# Designing a minibinder against a Brassicaceae BTB domain-containing protein

The target is a BTB domain-containing protein from Brassicaceae.

Target sequence: MATPTNKEHFSGGLAKVLAEKWQVDVMLKAKNSDEGSAISAHKLILASRSEVFKNMFELDEFKTSTKHVETITLSEMKHEELEAFVEFICSDGSMLSANVKQHARSLYLAADKYEILHLRDLCMQNRAYIFSEFVEFS

Starting minibinder: SSARAKRQLTQFLRNMGYSEEQVRIIVRLLEILVKLRKSPEVEKYKREFEEYLEKEKGKLDDATVEILINIFNRVLEQKRRAQ

Computed backbone of the complex, before any changes:
């Protein structure tokens, strides 16, 4: 099939609005990072992929639409891991990027904490593939 | 070639965030599984894997242990079918 699927158009559109920072309503910050390195995101997109984020955004401090964009520190991830995490959430997840593969152990733990089952399963499968390949071809 | 594969695996594990101790444990376990696959001495390497994993599994995350056990069981099944 030479044309993009409906799924690919949908995820590409989400990636585009994130890259443009269009209507971003939350900032994510890694442990030990400064505020200038915070990553823009959309609460709706995070909540659509994670019941944990959905419940977090239902708290009073996040429920009110305000002119100020709140910053959340995700203390379990380094900045590079957080970048890969957000990249996955905004993708269709059909193939792991190099960034996600590089951080698969850390992202497995984050996906388990934030209940993003698809990412958790993909990270586990990636490790299993590499280990199996070594055993089979060594 | 075997040294190259081990070096590549080691670098991959480091990039994934395993500690040097965890890297050594995982590489040893996978090397035992290579021997289990290649050798007619099935019970020898089956026991070696089981004993080493039991000794060191507390130093690994649960997902890593599950992956290693799954590969171990797959290699054992392959050996059984070859008989």
């Amino acid at each position: 099939m030479a044309t993009p699927t409906n799924k690919e158009h949908f995820s590409g559109g989400l990636a585009k609005v994130l890259a443009e920072k269009w209507q971003v309503d939350v900032m994510l910050k890694a442990k030990n990072s400064d505020e200038g390195s915070a990553i823009s995101a959309h609460k709706l997109i995070l909540a659509s992929r994670s019941e944990v984020f959905k419940n977090m955004f239902e708290l009073d401090e996040f429920k009110t639409s305000t002119k100020h964009v709140e910053t959340i520190t995700l203390s379990e991830m380094k900045h590079e891991e957080l970048e890969a995490f957000v990249e996955f959430i905004c993708s269709d997840g059909s193939m792991l990027s190099a960034n996600v593969k590089q951080h698969a152990r850390s992202l497995y733990l984050a996906a388990d904490k934030y209940e993003i089952l698809h990412l958790r399963d993909l990270c586990m499968q990636n490790r299993a593939y590499i280990f199996s390949e070594f055993v089979e071809f060594s | 070639s075997s040294a190259r594969a081990k070096r590549q695996l080691t670098q991959f594990l480091r990039n994934m965030g395993y500690s040097e101790e965890q890297v050594r444990i995982i590489v040893r376990l996978l090397e035992i599984l290579v021997k289990l696959r290649k050798s007619p001495e099935v019970e020898k390497y089956k026991r070696e894997f089981e004993e080493y994993l039991e000794k060191e599994k507390g130093k690994l995350d649960d997902a890593t242990v599950e992956i290693l056990i799954n590969i171990f069981n797959r290699v054992l099944e392959q050996k059984r079918r070859a008989q």

All structures described here, and every gain, loss or lack of effect, are computed rather than measured.

## 1. E31M/D61E

What happens when the starting binder takes E31M in helix 2 and D61E in a loop?

Prediction: The pair is computed to be favorable, and this variant becomes the working design. M31 rests against target F134, as the glutamate did, but offers the ring a more hydrophobic partner. E61 keeps the aspartate's salt bridges to target R105 and R127, and the longer side chain also lies against R105. Elsewhere, binder Y18, A63 and Q78 pick up contacts with target F131, M124 and E136, respectively, while binder V34 loses target V135. Neither change can be credited alone.

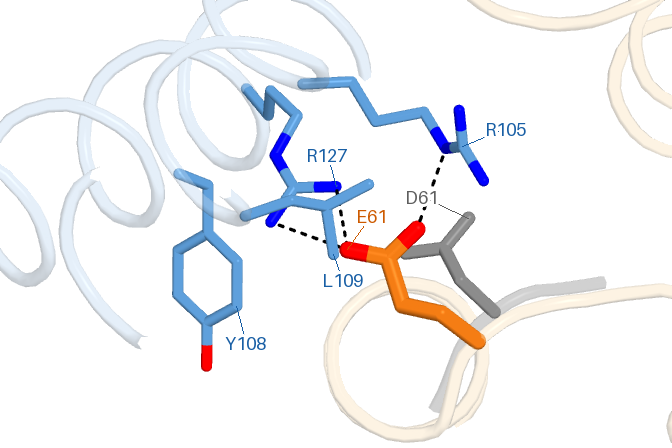
D61E beside target R105, Y108, L109 and R127, with the old side chain in gray, the new one in orange and target residues in blue. Dashes in these pictures mark polar contacts in a single prediction; a bond that most other predictions lack is treated as absent in the text.

## 2. M16F

How does the binder respond to M16F in helix 1?

Prediction: This change is predicted to diminish binding, so M16 stays. The methionine lies against target R127 and I130, while its backbone hydrogen-bonds to target Q102, R105 and S106. Phenylalanine retains only the R127 contact, and neighboring binder G17 and Y18 lose contacts with target R105. A rigid ring may fit poorly where a flexible chain settles in, disturbing the adjoining loop.

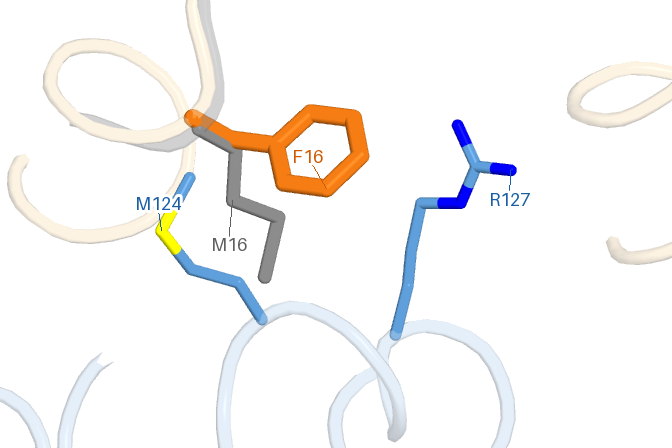
M16F near target M124 and R127, with the old binder laid onto the new pose.

## 3. Y18L

What does Y18L do in the loop after helix 1?

Prediction: The variant is inferior by the score and is set aside. Binder Y18 spans target R105 and F131 and hydrogen-bonds to R127, whereas leucine only grazes R105. Binder M16 also loses backbone bonds to the target. Tyrosine probably suits this spot because it combines a broad ring with a polar tip, and leucine has neither.

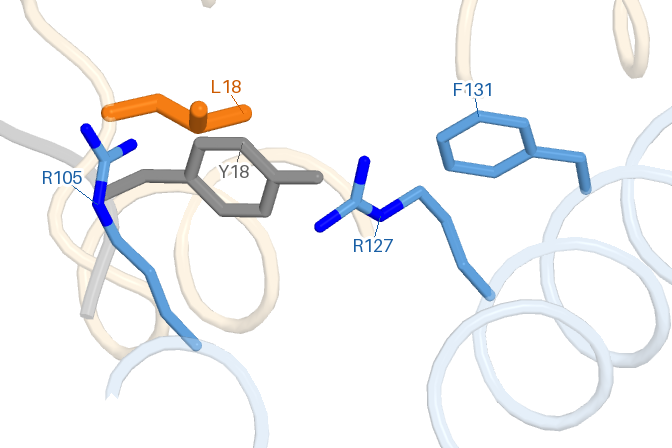
Y18L with target R105, R127 and F131.

## 4. M31I

Does M31I in helix 2 make a difference?

Prediction: Predicted affinity is about the same, and the working design keeps M31. Both side chains sit against target F134, which appears to accept either hydrophobic shape. Binder V34 regains target V135, while binder Q78 loses its hydrogen bond to target E136.

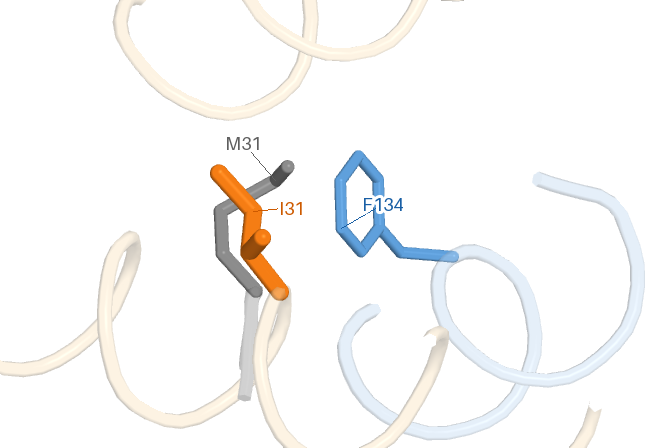
M31I next to target F134.

## 5. M16E

What follows from placing an acid in helix 1 with M16E?

Prediction: The computed effect is neutral, so methionine remains. Glutamate gives up the contacts with target R127 and I130 and the backbone bonds to Q102 and S106, instead lying against and hydrogen-bonding to target R105. A flexible acid near an arginine may make up for what is lost. The methionine's particular contacts therefore seem replaceable, although phenylalanine is a poor substitute.

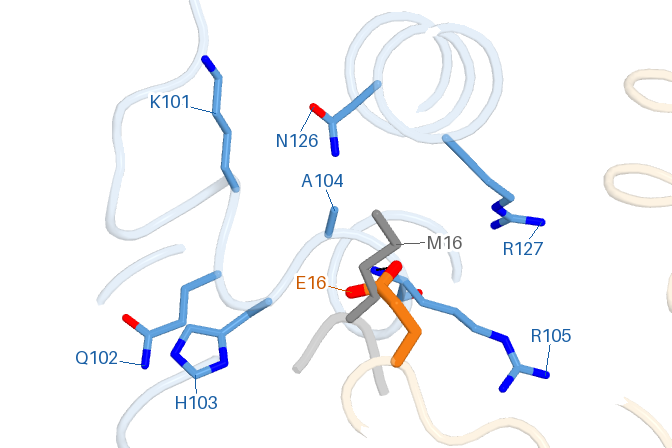
M16E among target residues including Q102, R105 and R127.

## 6. N15E

How does N15E, also in helix 1, fare?

Prediction: The score is essentially level, and N15 is retained. Both residues touch target Q102, but the backbone hydrogen bond to target H103 disappears with glutamate. That bond appears to contribute little.

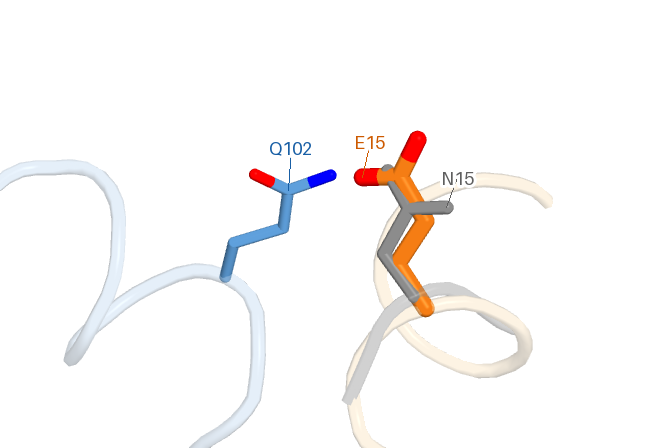
N15E beside target Q102.

## 7. Q22E

What is the effect of Q22E in helix 2?

Prediction: Predicted affinity is higher, and E22 joins the working design. Glutamine only brushes target R105, while the similarly sized glutamate forms a salt bridge with it. Binder R37 also gains contact with target V135, and binder G17 loses its backbone bond to R105. The likely benefit is a negative charge placed beside a positive part of the target.

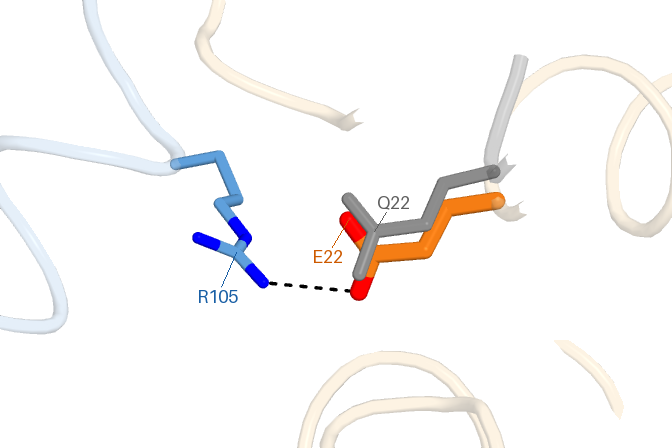
Q22E with target R105.

## 8. G17Y

What comes of G17Y in the loop after helix 1?

Prediction: The change is predicted to destabilize the complex severely, so G17 stays. The glycine has only glancing contact with target R105 and S106. With tyrosine, this position makes a backbone hydrogen bond to R105, but binder M16 loses its bonds to the backbone of target Q102, R105 and S106. Glycine can adopt backbone angles that other residues resist and takes up little room, and this turn may need either property.

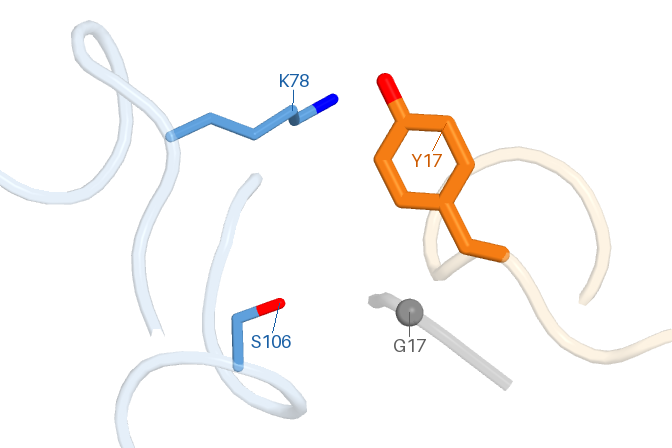
G17Y near target K78 and S106.

## 9. A5R

How does a longer side chain early in helix 1, A5R, affect the design?

Prediction: No clear shift in binding is predicted, and the change is not kept. Alanine touches target F134. Arginine reaches target F137 instead, resting on it and hydrogen-bonding to its backbone, while binder R37 loses target V135. The exchange of contacts seems to be an even one.

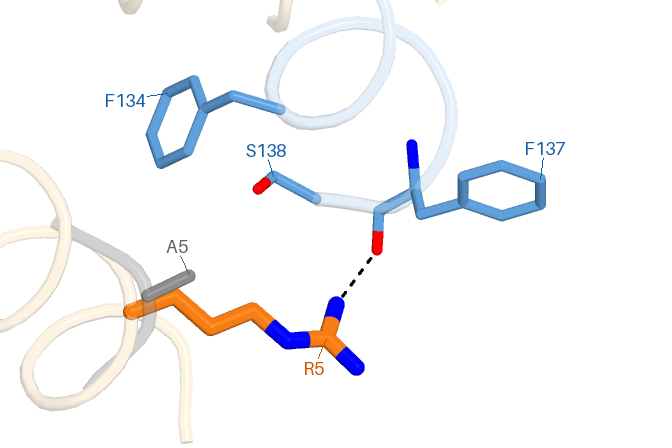
A5R with target F134, F137 and S138.

## 10. E66Q

What does removing a charge from helix 4 with E66Q do?

Prediction: The variant scores about the same as the working design, which keeps E66. Glutamate lies against target M124, and glutamine makes only slight contact with it. Methionine offers no charge to pair with, which may explain why acid and amide serve equally well.

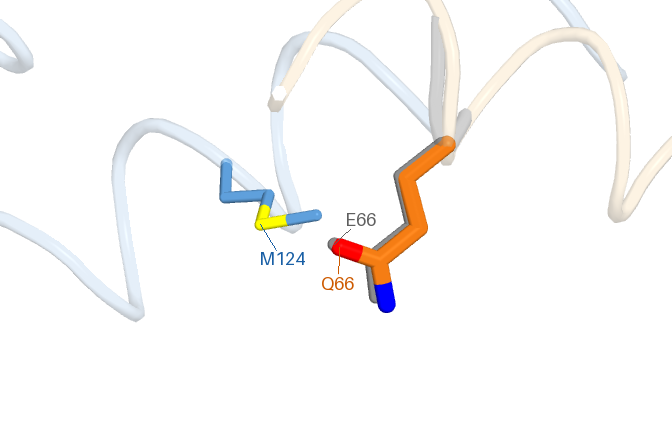
E66Q beside target M124.

## 11. M16L/R74S

What results from combining M16L in helix 1 with R74S in helix 4?

Prediction: Predicted affinity is much lower, and both changes are dropped. L16 touches target R105 and R127 but lacks the methionine's backbone bonds and its contact with target I130. S74 gives up the arginine's hydrogen bond to target S132 and makes no lasting contact. Binder Y18 also slips away from target R127 and F131. The cost could come from either change or both, particularly since M16E sheds similar contacts without a penalty.

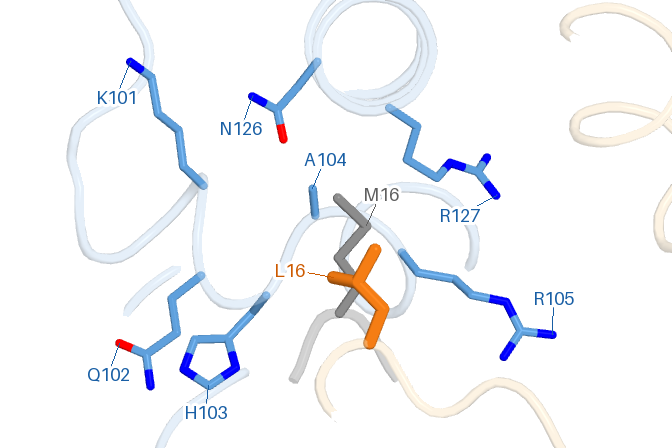
M16L among target residues including Q102, R105 and R127.

## 12. K38T/A63F

How do K38T in helix 2 and A63F in helix 4 perform together?

Prediction: The pair is computed to be strongly unfavorable, leaving the working design as it is. Binder K38 hydrogen-bonds to the backbone of target S138, which the shorter threonine scarcely reaches. F63 meets target Y108 and M124, just as alanine does, so its bulk finds no new partner. Binder M16 loses backbone bonds to target Q102 and R105. The ring may be pushing the proteins apart, but its effect cannot be separated from the loss of the lysine.

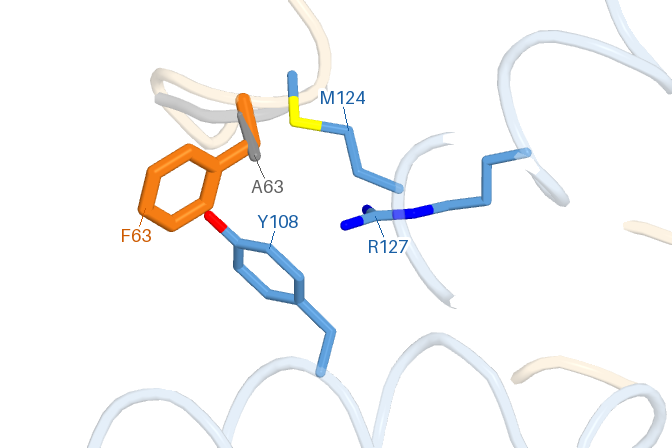
A63F with target Y108, M124 and R127.

## 13. F12Q

What happens when F12Q swaps an aromatic residue for a polar one in helix 1?

Prediction: This variant is superior by the score, and Q12 is carried forward. Both phenylalanine and glutamine only skim target I130. Binder N15 gains contact with target Q102, while binder A5 loses target F134. These small shifts do not clearly explain the result. One possibility is that a polar side chain suits a position where the ring has little target surface to cover.

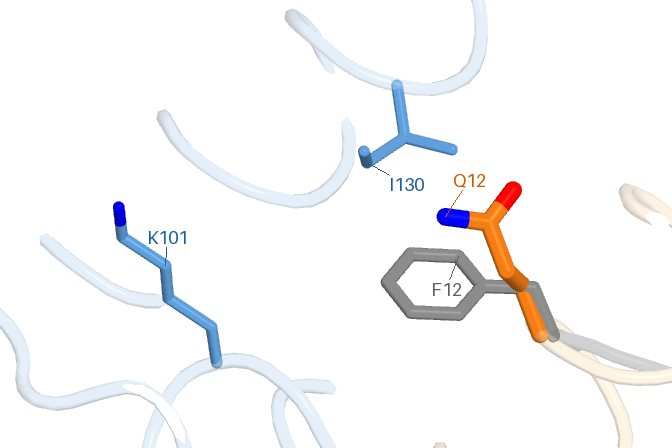
F12Q near target K101 and I130.

## 14. E61G

What does removing a loop side chain with E61G do?

Prediction: Computed binding is essentially unchanged, and E61 remains. The glutamate forms salt bridges with target R105 and R127, while glycine has no persistent target contact. The contacts do not explain why this costs so little. The bridges appear dispensable in this design, which cautions against crediting D61E for the gain in the first variant.

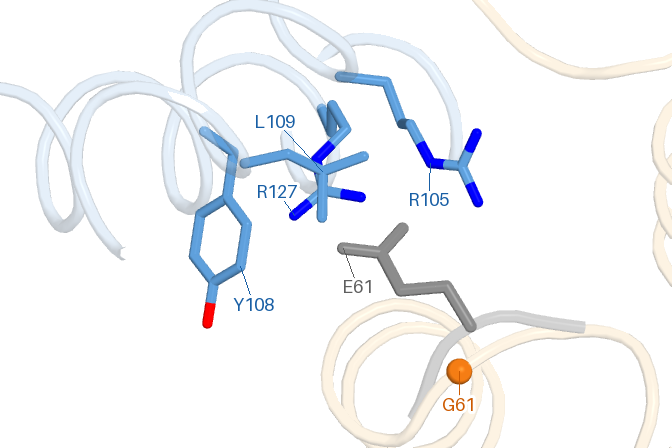
E61G with target R105, Y108, L109 and R127.

## 15. Q78E

How does the design take Q78E in helix 4?

Prediction: The change is computed to be neutral and is not adopted. Binder Q78 is only marginally in touch with target E136, and glutamate puts a negative charge near that acid. Any repulsion seems small, perhaps because the side chains can turn toward solvent.

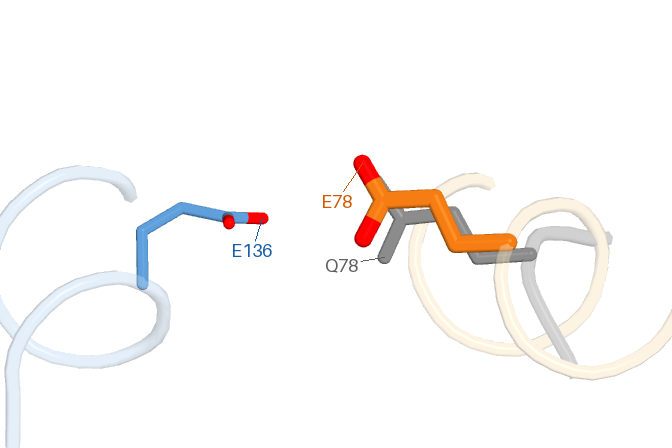
Q78E beside target E136.

## 16. R4E

Does reversing a charge in helix 1 with R4E matter?

Prediction: Predicted affinity holds steady, and R4 stays. Neither side chain makes sustained contact with the target, which is consistent with either charge being tolerated here.

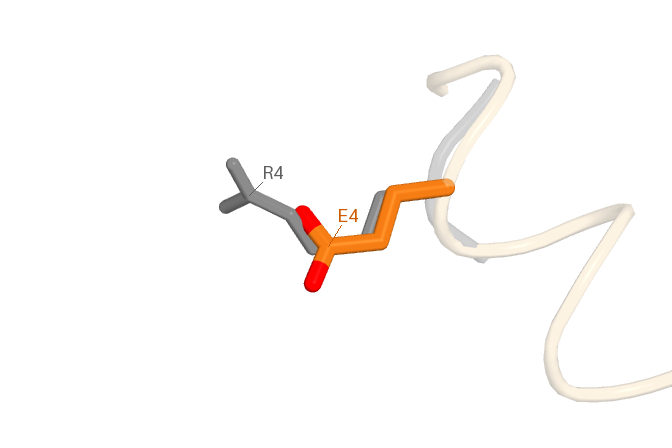
R4E, with no target residue close enough to be drawn.

## 17. E22D

What is the effect of shortening the acid in helix 2 with E22D?

Prediction: The two designs are about equal by the score, so E22 is kept. Aspartate loses the salt bridge and only just reaches target R105. Since glutamate outperforms glutamine but not aspartate, a nearby negative charge may matter more than the exact geometry of the bridge.

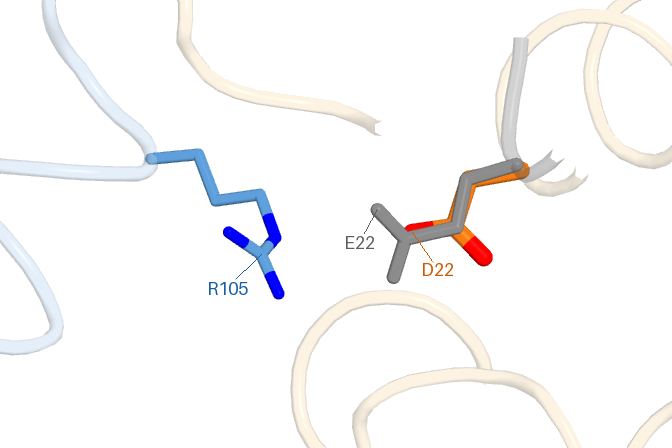
E22D next to target R105.

## The final design

The best design carries F12Q/Q22E/E31M/D61E. It is far superior to the starting binder by the score, and its interface is predicted with confidence.

Final sequence: SSARAKRQLTQQLRNMGYSEEEVRIIVRLLMILVKLRKSPEVEKYKREFEEYLEKEKGKLEDATVEILINIFNRVLEQKRRAQ

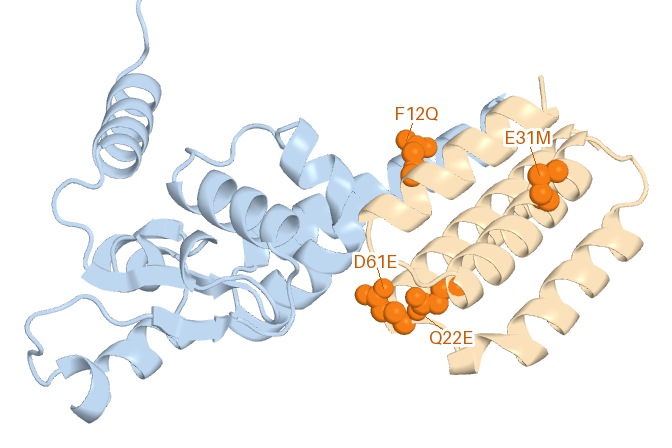
The whole final complex, with the target in pale blue, the binder in pale orange and side chains that differ from the start as orange spheres.

## What this target wants from a binder

The predictions favor a hydrophobic core over target F131, F134 and V135. Binder L9, L13, I26, L30, M31, L33, V34, I67, L68 and I71 supply it, with I67 extending to target M124, R127 and A128. Of these positions only 31 is varied, and methionine and isoleucine do equally well there.

Around target R105 and R127, the predictions favor tyrosine at binder position 18, glycine at 17, a flexible methionine or glutamate at 16 and an acid at 22. Binder T64 adds a hydrogen bond to R127. Polar glutamine is preferred to phenylalanine at binder position 12, while positions 4, 5, 15, 61, 66 and 78 tolerate the substitutions tried.

At the other edge, the long, basic binder residues R37, K38 and R74 hydrogen-bond to target S132 and the backbone at V135 and S138. Both variants that shorten K38 or R74 have much lower predicted affinity, though each also carries another change. The predictions argue for avoiding those combinations, M16L/R74S and K38T/A63F, along with phenylalanine at binder position 16, tyrosine at 17 and leucine at 18.